The target is the flagellar protein FliT from Clostridium.

Target sequence: MNYKEEAIKIELKLIELLKEEKFEEFDSHLEKREAFYKEYSEYSFEEAKEFFNSKEFKNYQNNLKQIYTKKNSEIKAELNRIANLKRANQGYQNSVVANNMFLNKKI

Starting minibinder sequence: MEEVILAMMGIRPNPYGPFGFFLPIPVNKELFDNLEEVKEKIEEGLEDIEEWEEEVNENIKDPEKRKEYLDALDEYRENLYEIAEKLGIELN

Here is the predicted structure of the unmutated complex.
Amino acid sequence: MNYKEEAIKIELKLIELLKEEKFEEFDSHLEKREAFYKEYSEYSFEEAKEFFNSKEFKNYQNNLKQIYTKKNSEIKAELNRIANLKRANQGYQNSVVANNMFLNKKI
Amino acid sequence: MEEVILAMMGIRPNPYGPFGFFLPIPVNKELFDNLEEVKEKIEEGLEDIEEWEEEVNENIKDPEKRKEYLDALDEYRENLYEIAEKLGIELN
Repeated sequence: MNYKEEAIKIELKLIELLKEEKFEEFDSHLEKREAFYKEYSEYSFEEAKEFFNSKEFKNYQNNLKQIYTKKNSEIKAELNRIANLKRANQGYQNSVVANNMFLNKKI
Repeated sequence: MEEVILAMMGIRPNPYGPFGFFLPIPVNKELFDNLEEVKEKIEEGLEDIEEWEEEVNENIKDPEKRKEYLDALDEYRENLYEIAEKLGIELN
């Protein structure tokens, strides 16, 4: 088995799944990744060690980290935007309700 | 070198290893929790809009002011749908 070629396929698939926002499939592939790297390290220890220290592997990890961090930041920014939208429109609705309560009070 | 081997064996953290600074299952949970919260807030907002539209139609008699309020609610709805589309969230 060519462990390095398979490792590259796994890392590229993780990057693809994260970019496509297929987060459940991404989680499933992380489990496959963990099992695969255990096998890689057990059966081809020196090659696994060389791959983990390679610039190529470090680039995959950095790319995944950057994409995940960006996606999570975008989600948090949209939560803040929703909160701002709600605040603006809730003030409007409170004004409509207050008018109704004022009219009822006069009766 | 030995640090990488020890980290892979679970003896020491590996700052460059597949687990040490990568998205372990608990980290992935944060992203999923945030997405679920967005969905819930959007659905809550859409329900509020429906209720507010009924209130406006029933209580605002001036046609020009009523249209102004309904147009603002339409913009709010469009913003919520835009956020859902941007994040790939499926709404019911």

All structures and outcomes described here are computed predictions, and none has been tested by experiment.

## Mutant 1: positions 48 and 55

The starting binder, the first baseline, receives D to E at position 48 and E to K at position 55. Put simply, it is predicted to stick to the target about as before. D48 only grazes the target's K86, whereas the longer E48 hydrogen-bonds to and rests against the target's Q93. Position 55 makes no lasting contact in either form. The binder shifts and its E44 loses a salt bridge to K86, which may cancel the gain. The baseline stays.

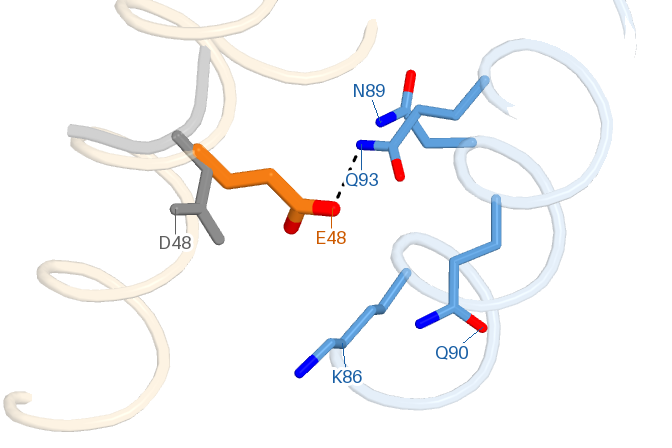
D to E at position 48 near the target's K86 and Q93, with the old binder laid onto the new pose, the old side chain gray, the new one orange and target residues blue. Each close-up shows one of several predicted models, with close polar atoms joined by dashes; the text counts only contacts that most of the models share.

## Mutant 2: positions 28 and 32

The substitutions are N to S at position 28 and F to R at position 32, and together they improve predicted binding. S28 keeps the hydrogen bond that N28 makes to the target's D27 and also lies against the target's F26. F32 hardly reaches the target, but R32 packs on its F23 and forms a salt bridge with D27. Arginine suits an aromatic ring beside an acid, since it offers both a packing surface and a positive charge. The pose shifts too, and neither substitution can take sole credit. This mutant becomes the baseline.

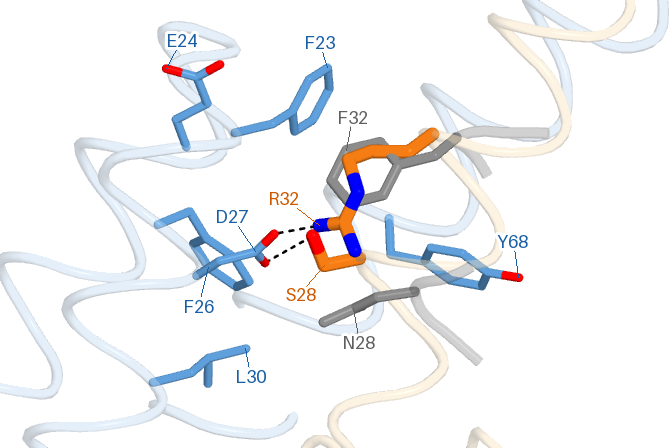
N to S at position 28 and F to R at position 32, with the target's F23, F26 and D27.

## Mutant 3: positions 21, 31 and 32

This mutant combines F to W at position 21, L to K at position 31 and R to L at position 32. From what the model says, they likely diminish binding greatly, and no reliable pose emerges. In the baseline, F21 touches the target's F57, and L31 nestles among its F23, Y68, K71 and N72. Lysine plausibly brings an unwelcome charge there, while L32 cannot make the salt bridge to the target's D27. Without a pose the blame cannot be divided, and all three are dropped.

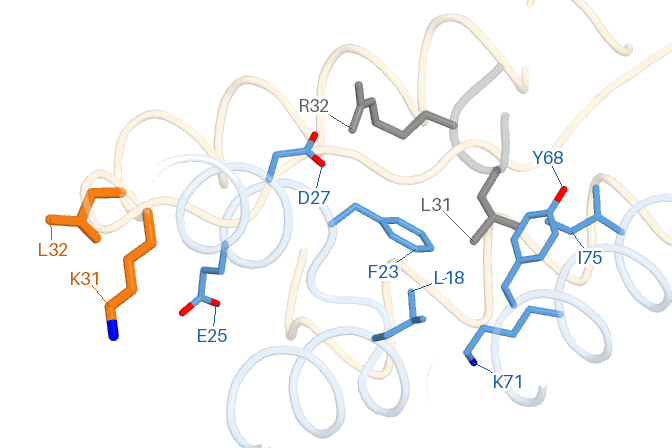
L to K at position 31 and R to L at position 32, laid onto the earlier design's pose near the target's F23, D27, Y68 and K71.

## Mutant 4: positions 34 and 80

With N to S at position 34 and L to H at position 80, the binder is expected to hold on much as before. N34 hydrogen-bonds to the target's N72; in a shifted pose, S34 bonds to the target's K76 and touches its I75. The more polar H80 gives up leucine's packing on the target's I82. The pair appears tolerated but is not kept.

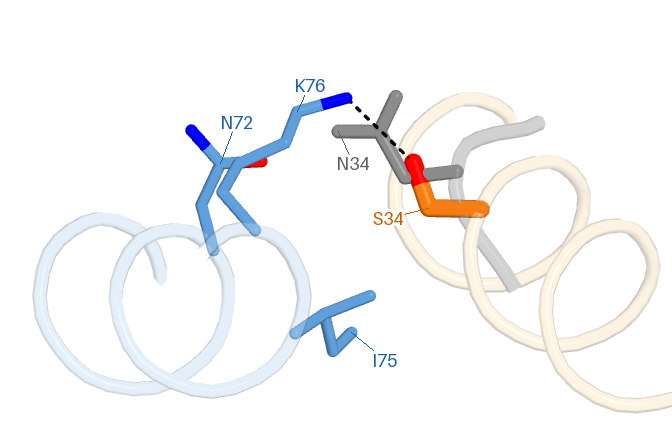
N to S at position 34, with the target's N72, I75 and K76.

## Mutant 5: positions 37, 60 and 69

The binder takes E to L at position 37, I to V at position 60 and Y to G at position 69, and is computed to bind the target better. L37 packs on the target's L79 as glutamate does, but is a more natural hydrophobic partner. V60 extends its contacts from the target's V96 to V97 and N100. G69 gives up tyrosine's packing on the target's Y92 and V96, and its backbone hydrogen-bonds to the target's Q93. Removing the ring may let the helices approach more closely, though no substitution is isolated. All three enter the baseline.

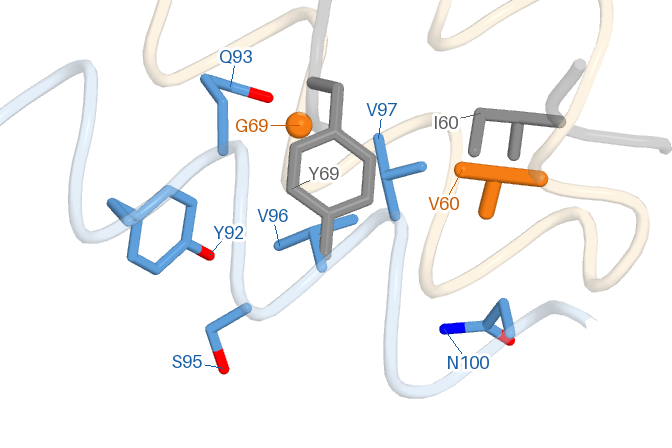
I to V at position 60 and Y to G at position 69, with the target's Y92, Q93, V96, V97 and N100.

## Mutant 6: positions 9 and 11

According to the model, M to W at position 9 and I to H at position 11 likely have little effect on binding. W9 lies against the target's F52 just as methionine does, so the large ring finds no new partner. Neither residue at loop position 11 stays in touch with the target. The baseline is unchanged.

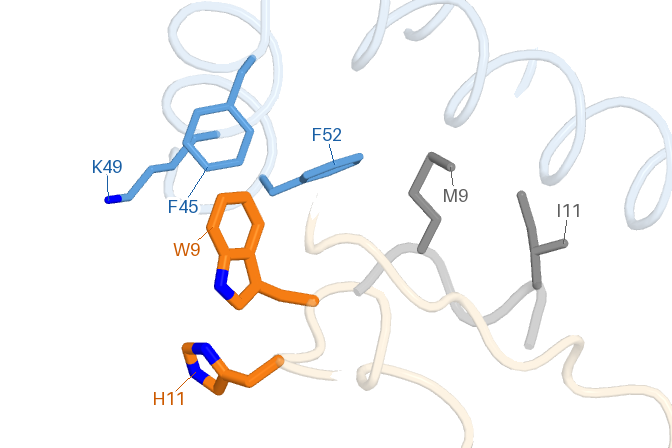
M to W at position 9 and I to H at position 11 near the target's F45 and F52, with the old binder laid onto the new pose.

## Mutant 7: position 35

Put simply, L to V at position 35 makes the binder stick less tightly in the prediction. L35, in the second helix, spans the target's F23 and I75, while the shorter valine reaches only I75. As this is the sole substitution, the result suggests that the hydrophobic patch needs a side chain long enough to meet F23. Leucine stays.

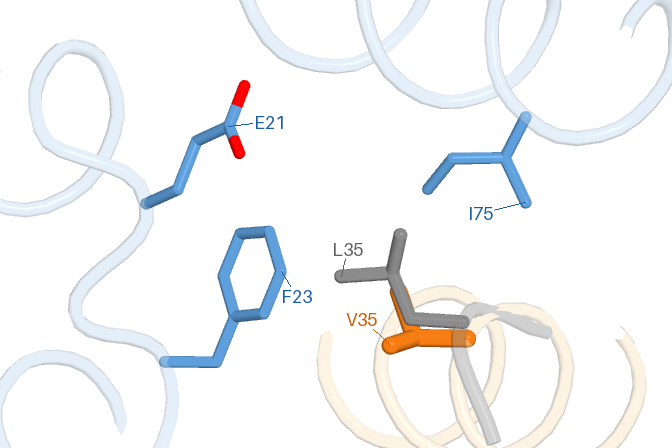
L to V at position 35, with the target's F23 and I75.

## Mutant 8: positions 8, 27 and 37

Here M to N at position 8, V to W at position 27 and L to T at position 37 leave predicted binding about the same. Position 8 has no stable contact either way. V27 packs on the target's Y68, and W27 spreads onto its L64 and K65 as well. T37 retains the contact with the target's L79. The added surface brings no net benefit, and the baseline stands.

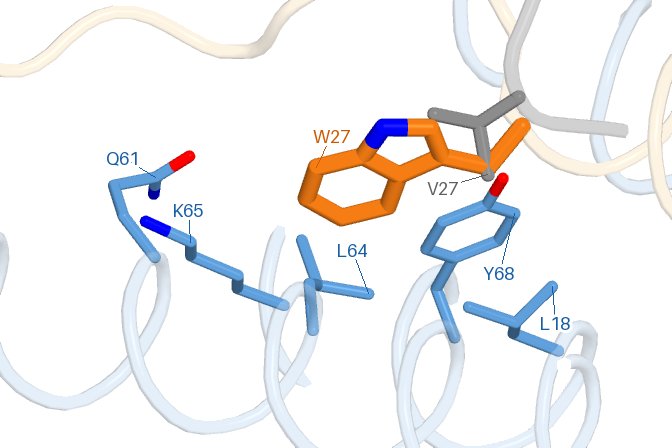
V to W at position 27, with the target's L64, K65 and Y68.

## Mutant 9: position 27

From what the model says, V to S at position 27 likely enhances binding. Valine's packing on the target's Y68 gives way to a hydrogen bond from the binder's backbone. Nearby, the binder's L23 gains a backbone hydrogen bond to the target's Q61, and its I25 settles on the target's L30 and L64, although the binder's E30 loses hold of Y68. A small polar residue may seat this loop better than valine or tryptophan. S27 joins the baseline.

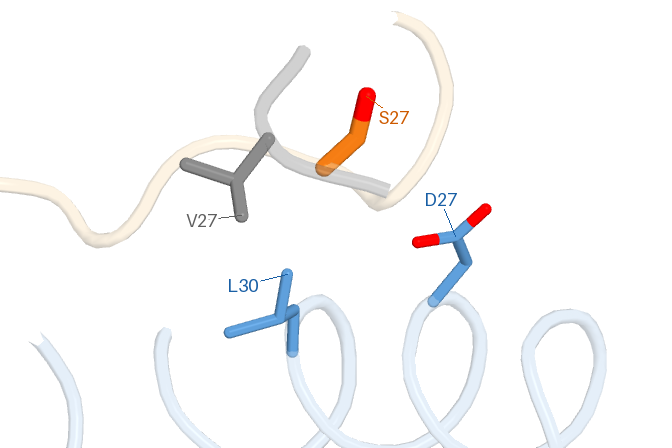
V to S at position 27 near the target's D27 and L30, with the old binder laid onto the new pose.

## Mutant 10: positions 12, 42 and 76

With R to H at position 12, I to R at position 42 and Y to E at position 76, the binder is predicted to stick far less tightly. Position 12 has little contact to lose. I42 packs on the target's I82, which R42 scarcely meets. Y76 covers the target's L85 and N89, whereas E76 hydrogen-bonds to N89 but leaves L85. The binder's F22 also comes off the target's F52 and F57. Charges replacing hydrophobic packing are a plausible cause, and the mutant is discarded.

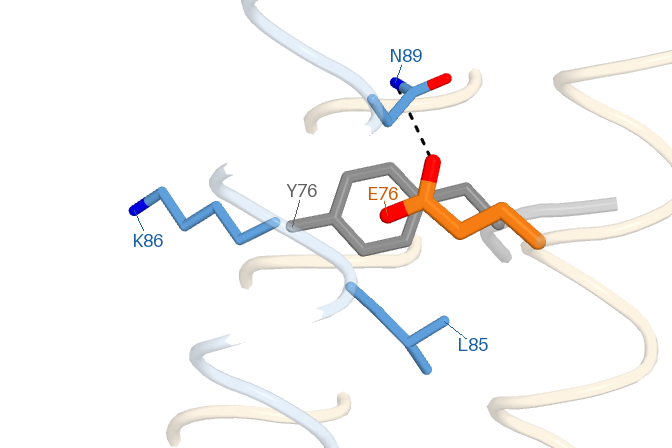
Y to E at position 76, with the target's L85, K86 and N89.

## Mutant 11: positions 25 and 65

The substitutions I to S at position 25 and K to L at position 65 make no clear difference to computed binding. S25 largely loses isoleucine's packing on the target's L30 and L64. K65 only brushes the target's V96, while L65 packs on its N99, N100 and L103. A loss in the loop may offset a gain in the third helix. Neither is carried forward.

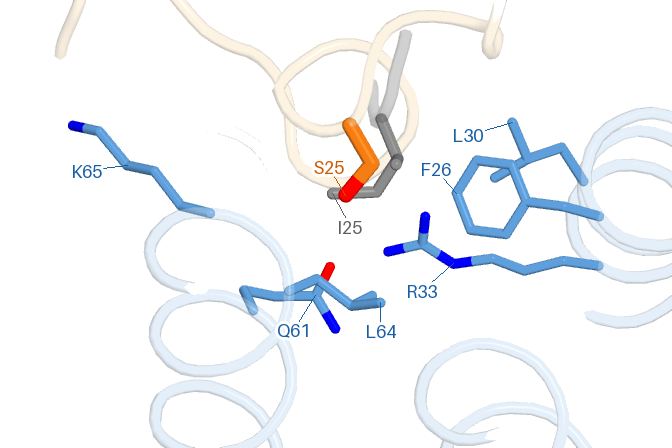
I to S at position 25, with the target's L30, R33, Q61 and L64.

## Mutant 12: positions 13 and 83

In the model, P to L at position 13 and I to L at position 83 likely diminish binding. L13 loses proline's contact with the target's F45. L83 touches the target's E78, R81 and I82 just as isoleucine does, yet its neighbours suffer: the binder's N79 and E82 release R81, and its L80 leaves I82. Altered branching may disturb this helix's fit, but the loop substitution could equally be responsible. The baseline is retained.

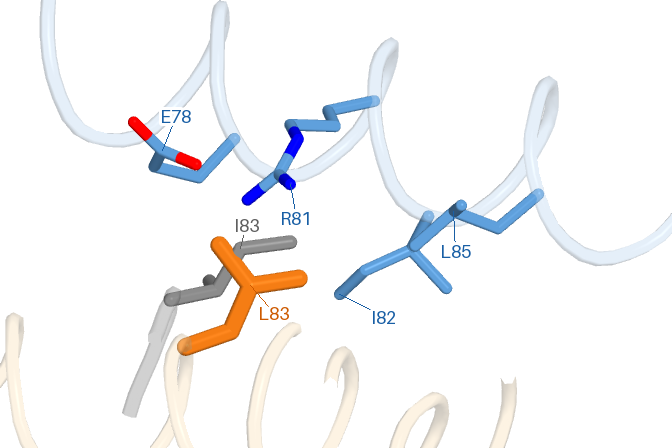
I to L at position 83, with the target's E78, R81 and I82.

## Mutant 13: position 12

Put simply, R to I at position 12 is expected to leave the binder sticking as before. R12 only skims the target's F45, and isoleucine, like histidine earlier, finds no lasting partner. This loop position seems to contribute little, and arginine remains.

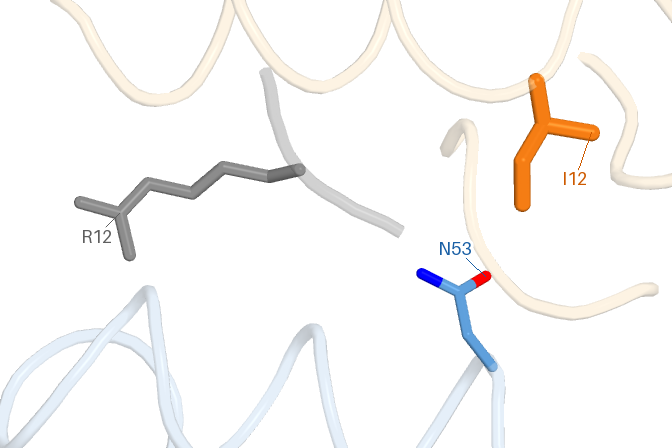
R to I at position 12 near the target's N53, with the old binder laid onto the new pose.

## Mutant 14: positions 27, 38 and 86

This mutant carries S to I at position 27, V to L at position 38 and K to R at position 86, and its predicted binding is far worse. I27 keeps the backbone bond to the target's Y68 and adds packing. L38 reaches beyond the target's L79 to its E78 and I82. R86 preserves the salt bridge to E78 but sits near the target's R81, a like charge. The pose shifts, and the binder's F22 loses the target's R33, F52 and F57. Added bulk and repulsion may displace the binder despite the new local contacts. None is kept.

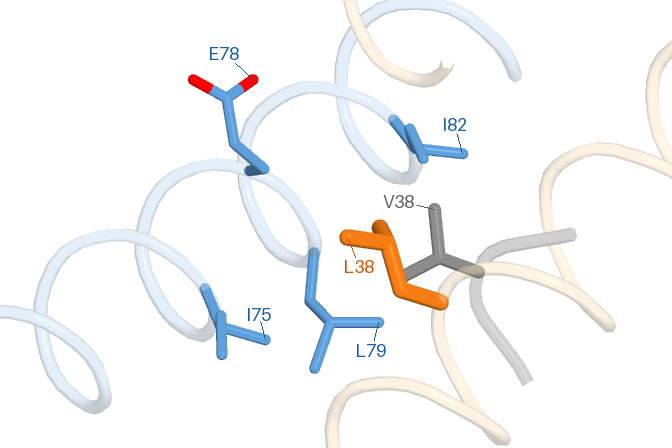
V to L at position 38, with the target's E78, L79 and I82.

## Mutant 15: positions 2 and 31

From what the model says, E to L at position 2 and L to A at position 31 likely weaken binding. L2 forfeits glutamate's salt bridge to the target's K38, though it also removes a like charge near the target's E42. A31 still touches the target's F23 and Y68, gaining a backbone bond to the latter, but no longer reaches its K71 and N72. The binder shifts, and its F22 again loses its partners. Together with the lysine mutant, this hints that position 31 needs a sizeable hydrophobic residue, though neither tests it alone. The baseline holds.

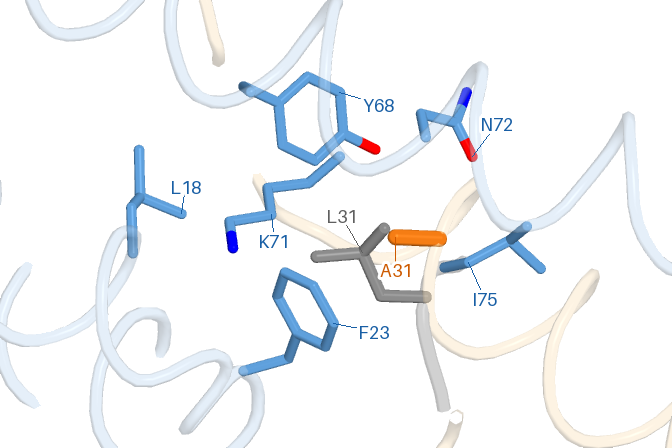
L to A at position 31, with the target's F23, Y68, K71 and N72.

## Mutant 16: position 23

With L to Q at position 23, the binder is predicted to stick about as tightly as before. L23 hydrogen-bonds through its backbone to the target's Q61, while Q23 only grazes the target's Q61 and K65. That bond appears dispensable, and the substitution is not adopted.

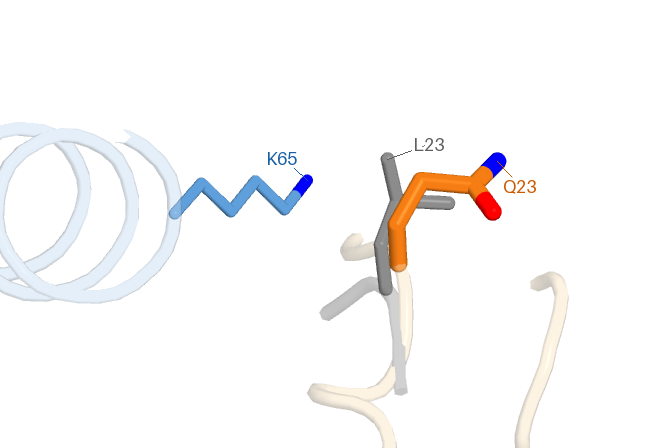
L to Q at position 23, with the target's K65.

## Mutant 17: position 21

The substitution F to L at position 21 leaves modelled binding essentially unchanged. L21 keeps phenylalanine's packing on the target's F52 and adds its K49, while the binder's L23 loses the backbone bond to the target's Q61. An aliphatic side chain apparently serves as well as the ring. The baseline stays.

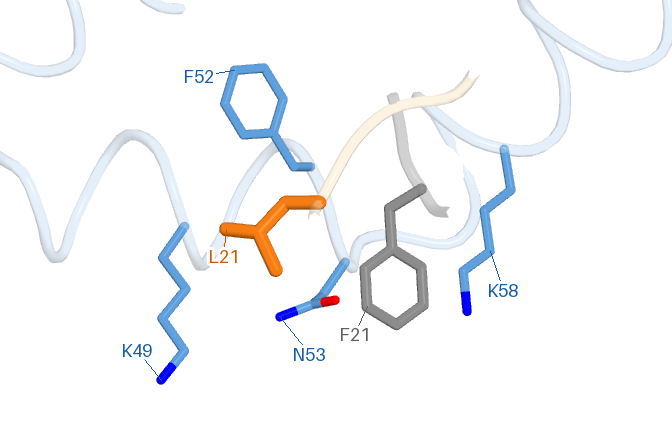
F to L at position 21, with the target's K49 and F52.

## The resulting design

The best design is mutant 9, which carries S27, S28, R32, L37, V60 and G69. It is predicted to bind far better than the starting binder, and its interface is modelled with confidence.

Final sequence: MEEVILAMMGIRPNPYGPFGFFLPIPSSKELRDNLELVKEKIEEGLEDIEEWEEEVNENVKDPEKRKEGLDALDEYRENLYEIAEKLGIELN

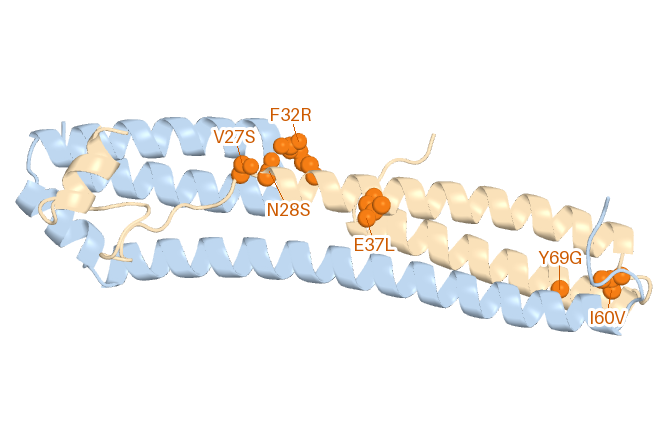
The whole final complex, with the target pale blue, the binder pale orange and side chains that differ from the start as orange spheres.

## What FliT wants from a binder

The predictions favor hydrophobic side chains of well-matched size along the target's helices. The binder's L31 and L35 cover the region around the target's F23, Y68 and I75, and its V38, I42, Y76 and I83 continue along the target's L79, I82 and L85. Charged partners flank this strip: the binder's R32 pairs with the target's D27, its E82 with R81 and its K86 with E78.

The predictions also favor serine at binder position 27 and, as part of a combination, glycine at position 69, both of which bond through the backbone. The binder's F22 is never substituted, but it loses the target's F52 and F57 in several mutants with weaker predicted binding, so its seat looks worth protecting. Binder positions 12, 21 and 23 tolerate the single substitutions tried.

The clearest thing to avoid is shortening binder position 35. Combined substitutions also caution against charges at positions 31, 42 and 76, shrinking position 31, and added bulk at positions 38 and 86. Extra contacts at one residue do not ensure better predicted binding, especially when the rest of the binder moves to accommodate them.